The target is a DUF192 domain-containing protein from the Terrabacteria group.

Target sequence: MLTVEVAETDEDRAQGLMGRTSLPDDHGMVFIFFEEHLGGFWMKNTLIPLSIAFFGQDGEILDILDMKPCKKDPCPTYDPGVSYWGALEVNRGAFGAWGVSVGDRIRMN

Starting nanobody, numbered sequentially along the chain: EVQLVESGGGLVQTGDSLRLSCAASGSGLGSKAMAWFRQAPGKQRELVARVTADGTTNYADFAKVRFTISRDTAKQTVYLQMSSLRPEDTAVYYCAVQFGPIFYWGQGTQVTVSS

Modelled complex:
């Protein structure tokens, strides 16, 4: 069971997990774009290592990437190479620990 | 709604110059940083150059000498002037606008540099 913060507006998504020094292992943040999004996630000022799962409108996981904290430019972006409906950020390695992989489905209550 | 349309790509020869343009539409874009990314086949998408609303620029190491990013805020347009092009610059080039940790980008424009 995963407790998530939800980022649904442009303002929510702009904040993300920046500045956090920890995230509980059963916690995450979900980003929902409500349309096919073409873009990537930049790790500048994100201080903890994360994993991200990109998912389609039906919740299918399209790609999972591990992301490195970054304090100083140049900082990389991460994207799945295709459009996506949303993304879920968790602590790095959490998807592996849960047995979650590409092709699994994310469902939200 | 943010929309980004890149143009100016094409097939050029080693040593040529090329200017890419990006027309951006949407509200509030004047306060956002804008950027160019590129992606070669089989490679990860990488930042080429970024310009903030107040005009501060950042360049990838490979672009520092040869490429110049600029923007026209009144027209909501960003440009990438590329000089001394090399075959390794062959890629799809994407215009982007930045919302915090998220970049929105367009469909891209192909640049192919032949020897």
């Amino acid at each position: 069971m995963l407790t998530v913060e939800v980022a649904e507006t442009d303002e929510d998504r702009a904040q993300g997990l920046m500045g956090r020094t920890s995230l509980p292992d059963d916690h995450g943040m979900v980003f929902i774009f409500f349309e096919e999004h073409l873009g990537g996630f930049w790790m500048k000022n994100t201080l903890i290592p994360l994993s991200i799962a990109f998912f389609g409108q039906d919740g299918e996981i399209l790609d999972i990437l591990d992301m490195k904290p970054c304090k100083k430019d140049p900082c990389p972006t991460y994207d799945p190479g295709v459009s996506y409906w949303g993304a879920l950020e968790v602590n790095r390695g959490a998807f592996g620990a849960w047995g979650v992989s590409v092709g699994d489905r994310i469902r939200m209550n | 709604e943010v929309q980004l349309v890149e143009s100016g790509g094409g097939l050029v020869q080693t040593g040529d110059s090329l200017r890419l343009s990006c027309a951006a539409s949407g509200s509030g874009l004047g306060s956002k940083a804008m950027a160019w990314f590129r992606q070669a086949p089989g490679k990860q998408r990488e930042l080429v150059a970024r310009v903030t609303a107040d005009g501060t620029t950042n360049y990838a190491d490979f672009a520092k000498v040869r490429f110049t990013i600029s923007r026209d805020t009144a027209k909501q347009t960003v440009y990438l002037q590329m000089s001394s092009l090399r075959p390794e610059d062959t890629a799809v080039y994407y215009c982007a606008v930045q919302f915090g940790p998220i970049f929105y980008w367009g469909q891209g424009t192909q640049v192919t540099v032949s020897s």

Every structure and outcome here is a model's prediction, not a laboratory measurement.

In the binder's CDR3 loop, Phe99 rests against target Asp10, while Phe103 touches target Trp42 and Thr77 and shares a backbone hydrogen bond with Gly40. How would Phe99Gly with Phe103Tyr change the interaction?

Result: It is predicted to weaken it. The candidate has no reliable placement on the target. Losing one ring or adding a hydroxyl to the other could be responsible.

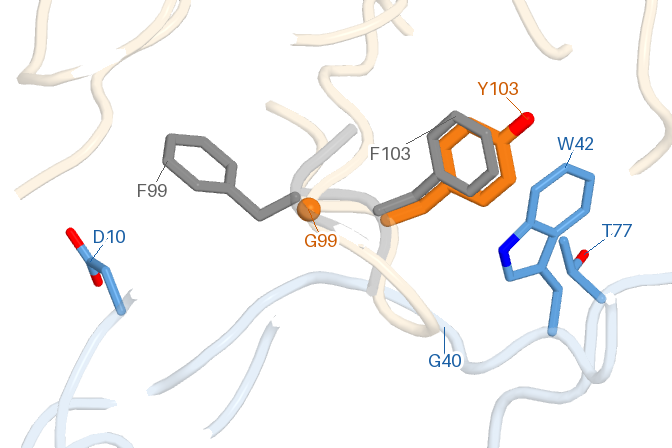
Phe99Gly and Phe103Tyr with target Asp10, Gly40, Trp42 and Thr77, showing old side chains in gray, new ones in orange and target residues in blue. The close-ups each come from a single predicted structure, whose polar contacts are dashed; the description keeps to bonds found in a majority of the models.

Also in CDR3, Gly100 grazes target Ala14 and Trp42, and Tyr104 leans on target His37. How should Gly100Ile with Tyr104Asp rank against the parent sequence, the best design so far?

Result: Below it in predicted binding, with no dependable pose. Isoleucine may crowd the loop, and aspartate replaces a ring with a charge, but their effects cannot be separated here.

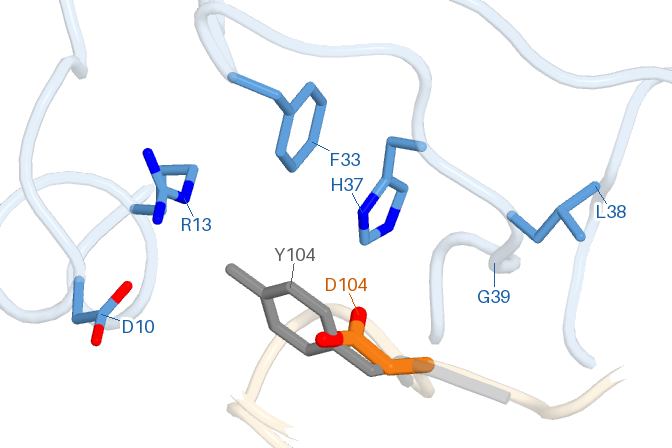
Tyr104Asp with target Asp10, Arg13, Phe33 and His37.

Return to binder Phe103, beside target Gly40, Trp42 and Thr77. Does Phe103Leu gain or lose affinity?

Result: Neither; predicted affinity is about the same, and the parent sequence stays. Leucine keeps those contacts and adds a backbone hydrogen bond to target His37. An aromatic ring seems dispensable here.

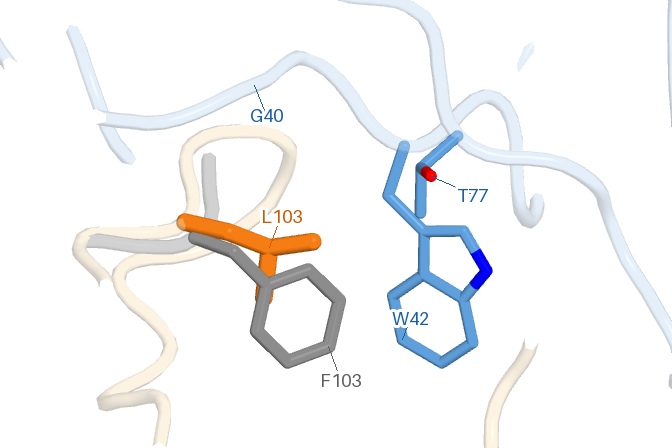
Phe103Leu with target Gly40, Trp42 and Thr77.

In CDR2, Arg50 only brushes target Trp42, and Asn58 has no lasting contact. If we introduce Arg50Pro and Asn58Phe, should the binder improve?

Result: No, expect a decline. The binding position becomes uncertain, which such sparse contacts do not explain. Proline might disturb the nanobody's own strand, though neither swap is tried alone.

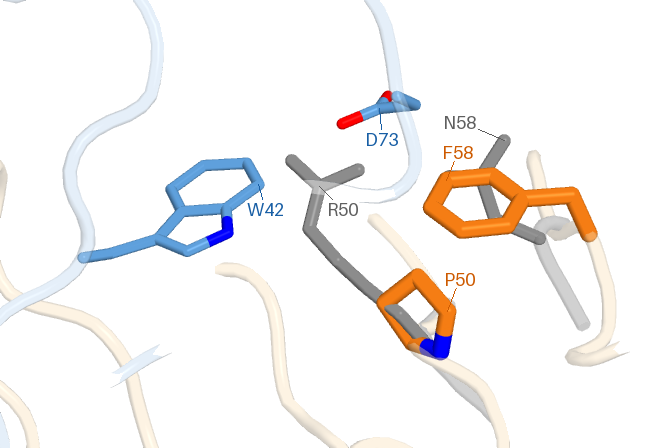
Arg50Pro and Asn58Phe, laid onto the earlier design's pose, with target Trp42 and Asp73.

CDR3's Ile102 nestles among target Arg13, Phe31, Phe33 and Phe41. What would Ile102Thr do to the interaction?

Result: It would weaken it, according to the model, which finds no convincing pose. Threonine is smaller and more polar, and probably a poor partner for this cluster of phenylalanines.

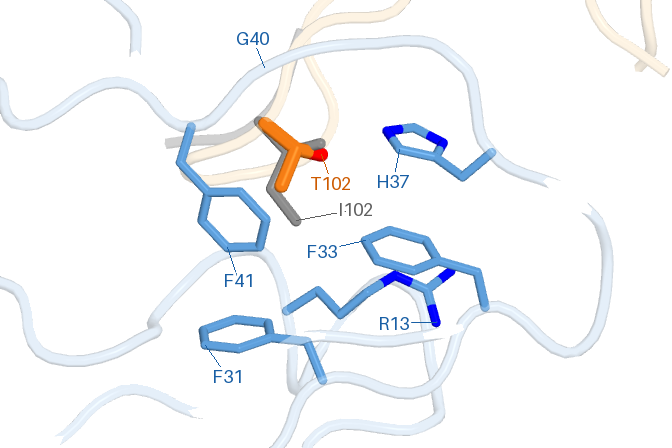
Ile102Thr with target Arg13, Phe31, Phe33 and Phe41.

Gln98, in CDR3, lies against target Trp42. Where should Gln98Trp rank against the parent sequence?

Result: About level in predicted binding, so it is not kept. The new ring also meets Trp42. Binder Phe103 trades Trp42 for target Gly39, Gly40 and Phe41, while binder Phe37 and Trp105 lose touch with target Thr77 and Gly40, respectively. Gains and losses may cancel.

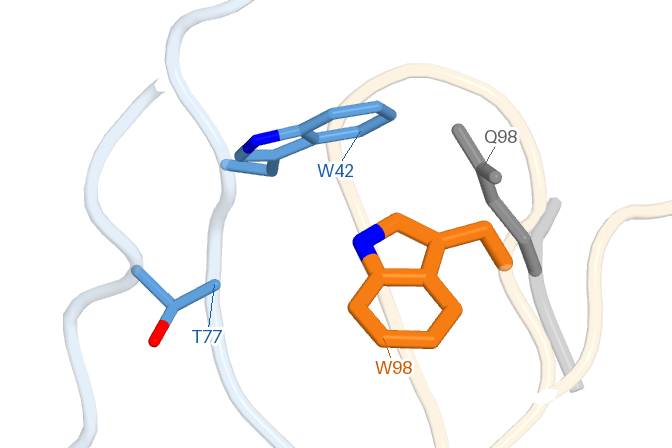
Gln98Trp with target Trp42 and Thr77.

CDR2's Asn58 has no steady partner on the target. Does Asn58Lys gain or lose affinity?

Result: Neither, in the prediction, and the swap is dropped. Lysine does form a salt bridge with target Asp73, but an exposed charge pair may earn little in competition with water.

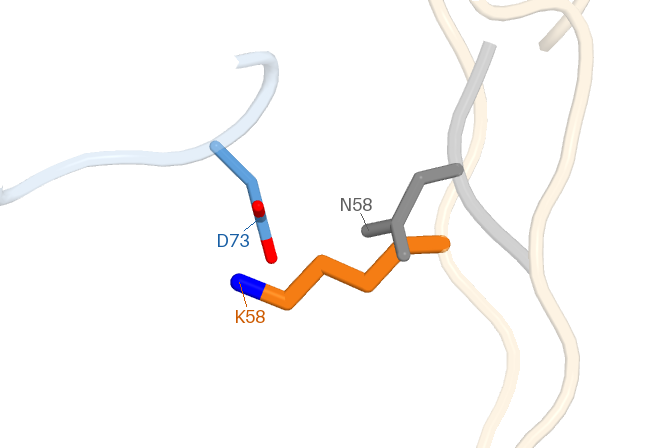
Asn58Lys with target Asp73.

Binder Ile102 sits in the target's phenylalanine cluster, and Phe103 lies by target Gly40, Trp42 and Thr77. Should we expect Ile102Lys with Phe103Val to improve the binder?

Result: No, a decline is predicted, without a trustworthy pose. Lysine would bring a charge into a greasy site near target Arg13, and valine may be too short. Either could hurt.

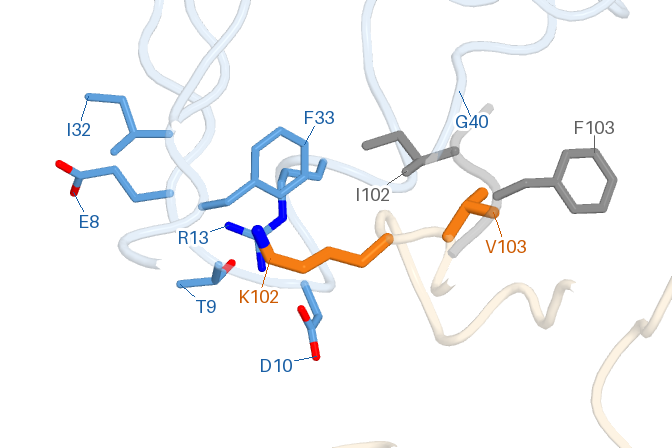
Ile102Lys and Phe103Val, laid onto the earlier design's pose, with target Asp10, Arg13, Phe33 and Gly40.

Binder Tyr104 rests on target His37. How would Tyr104Glu change the interaction?

Result: It is expected to weaken it, and the pose becomes uncertain. As with the earlier aspartate, a carboxylate probably cannot replace a ring against histidine, and it may be repelled by nearby target Asp10.

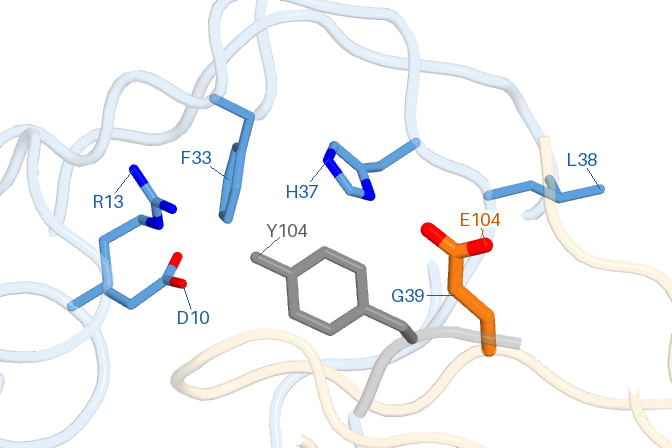
Tyr104Glu with target Asp10, Arg13, Phe33 and His37.

Consider binder Phe103 again, with its contacts to target Gly40, Trp42 and Thr77. How should Phe103Thr rank?

Result: Below the parent sequence in predicted binding, with no reliable placement. Since leucine is tolerated, the position seems to need more nonpolar bulk than threonine offers.

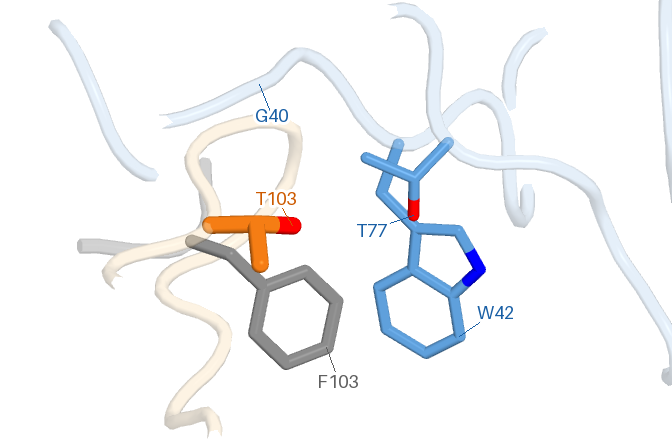
Phe103Thr with target Gly40, Trp42 and Thr77.

Binder Gly100 makes only glancing contact with target Ala14 and Trp42. Does Gly100Glu gain or lose affinity?

Result: It loses predicted affinity, and no clear pose emerges. The loop may need glycine's small size or unusual backbone freedom, which would also fit the earlier isoleucine candidate.

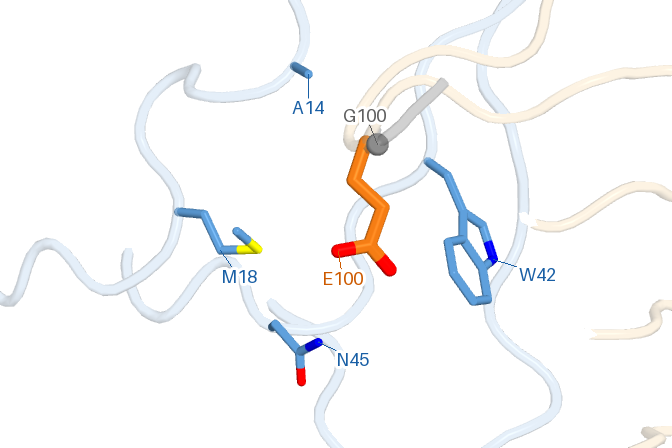
Gly100Glu with target Ala14, Met18, Trp42 and Asn45.

Back at binder Gln98, against target Trp42, should we expect Gln98Tyr to improve the binder?

Result: Yes, improvement is expected, and this becomes the parent sequence. Tyrosine keeps the Trp42 contact, and binder Ala33 joins it there as Phe103 lets go. Binder Arg50 hydrogen-bonds to the backbone of target Cys75, Asn58 reaches target Asp73, and Glu1 no longer sits close to the like-charged target Glu35. Tyrosine may offer Trp42 an aromatic partner that fits better than the bulkier tryptophan.

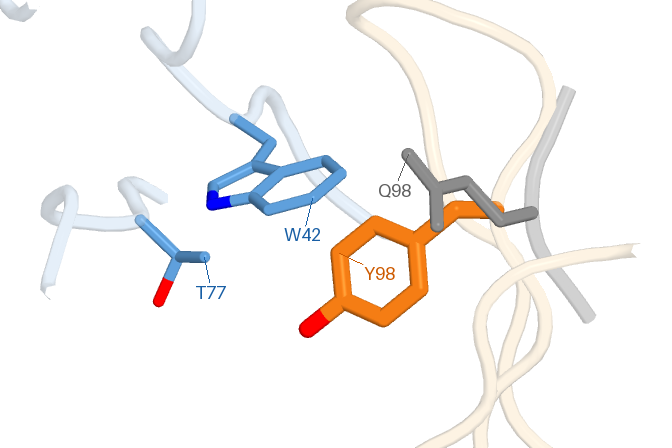
Gln98Tyr with target Trp42 and Thr77.

Now binder Phe99 just skims target Arg13 and Ala14, and Gly100 skims Ala14, Met18 and Trp42. What would Phe99Tyr with Gly100Tyr do to the interaction?

Result: It would weaken it greatly in the prediction, leaving no credible pose. A ring at position 100 may not fit, consistent with the other replacements of glycine, although the swap at 99 could contribute.

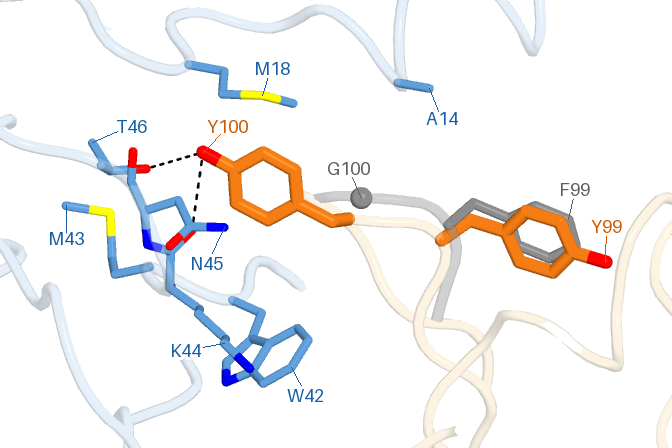
Phe99Tyr and Gly100Tyr with target Ala14, Met18, Trp42 and Lys44.

Binder Tyr98 touches target Trp42. Pro101, in CDR3, touches target Ala14, Gln15 and Met18 and shares a backbone hydrogen bond with Trp42. How should Tyr98Asp with Pro101Lys rank?

Result: Below the parent sequence in predicted binding. Asp98 forms a salt bridge with target Lys44. Lys101 forms another with target Glu89, reaches Phe31 and Phe41, and adds a backbone bond to Ala14. However, binder positions 33, 50 and 98 all lose Trp42, and Arg50 loses its bond to target Cys75. Those losses plausibly outweigh the new charge pairs.

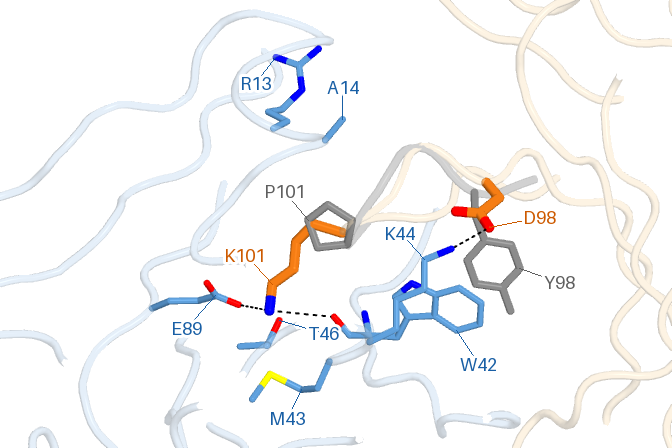
Tyr98Asp and Pro101Lys with target Ala14, Trp42, Lys44 and Glu89.

Gly30, in CDR1, has no steady target contact, while Pro101 lies by target Ala14, Gln15, Met18 and Trp42. Does Gly30Ser with Pro101Lys gain or lose affinity?

Result: It gains predicted affinity, and both swaps enter the parent sequence. Lys101 makes backbone hydrogen bonds with target Ala14 and Trp42, lies against Phe31 and Phe41, hydrogen-bonds to Thr46 and pairs with Glu89. Its hydrocarbon stem and charged tip seem to suit this mixed site. Ser30 still has no steady contact, but neither swap is tested alone, so the credit belongs to the pair.

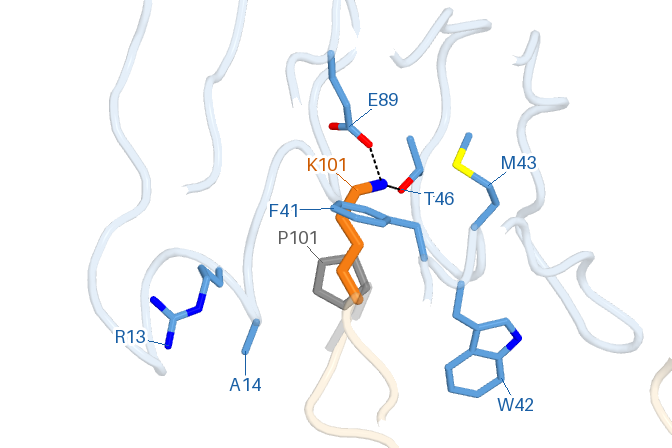
Pro101Lys with target Ala14, Phe41, Trp42, Thr46 and Glu89.

Binder Phe103 now touches target Gly39, Gly40, Phe41 and Thr77, with backbone hydrogen bonds to His37 and Gly40. If we introduce Phe103Leu here, should the binder improve?

Result: Yes, improvement is expected, and the swap is carried forward. Leucine keeps both bonds and rests against target Trp42. Binder Arg45 gains a salt bridge with target Asp79 and Trp105 regains target Gly40, though Arg50 loses target Trp42 and Cys75, and Lys101 loses target Thr46. This swap was neutral earlier, so its value seems to depend on the intervening changes, perhaps because it restores a Trp42 contact that phenylalanine had lost.

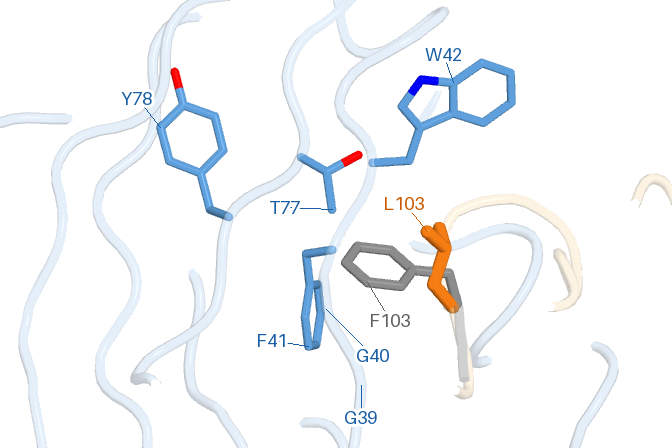
Phe103Leu with target Gly39, Gly40, Phe41, Trp42 and Thr77.

Binder Tyr104 still leans on target His37. How would Tyr104His change the interaction?

Result: It likely would not change predicted binding, and tyrosine stays. Histidine keeps the His37 contact, suggesting that a flat ring can serve where the acidic side chains do not.

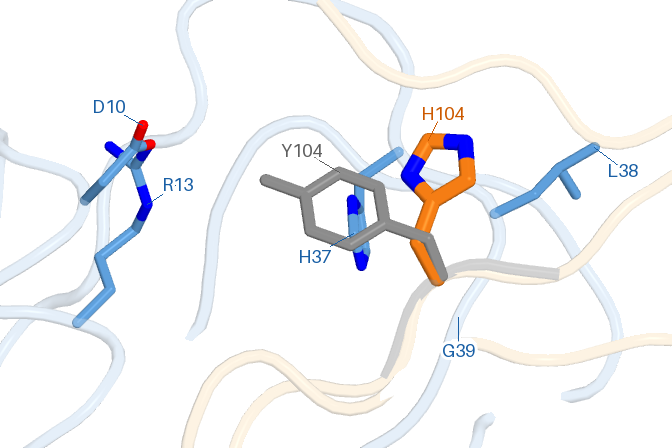
Tyr104His with target Asp10, Arg13 and His37.

The best design carries Gly30Ser, Gln98Tyr, Pro101Lys and Phe103Leu. It is predicted to bind far better than the starting nanobody, with a confidently modelled interface.

Final sequence: EVQLVESGGGLVQTGDSLRLSCAASGSGLSSKAMAWFRQAPGKQRELVARVTADGTTNYADFAKVRFTISRDTAKQTVYLQMSSLRPEDTAVYYCAVYFGKILYWGQGTQVTVSS

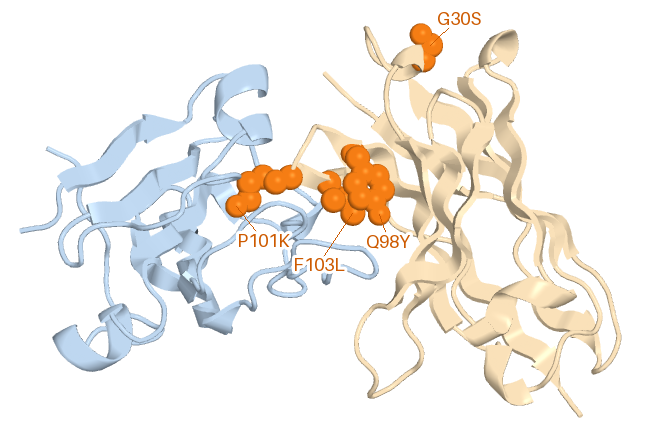
The whole final complex, with the target in pale blue, the binder in pale orange and the side chains that differ from the start as orange spheres.

What does this target want from a binder? The predictions favor an interface carried by CDR3 and the adjoining framework Trp105, with backbone hydrogen bonds from binder positions 101, 103 and 105 to target Ala14, His37, Leu38, Gly40 and Trp42. They favor tyrosine at 98 and leucine at 103 against target Trp42, and glycine at 100. Lysine at 101, adopted together with Ser30, reaches target Glu89. Position 102 suits a nonpolar isoleucine among the target's phenylalanines, and 104 suits a ring against target His37.

The predictions argue against side chains at 100, polar residues at 102, small branched ones at 103, and acids at 104. Binder Arg45 and Arg50 end up paired with target Asp79 and Asp73, but an added salt bridge does not by itself ensure better predicted binding, especially when it comes at the cost of contact with target Trp42.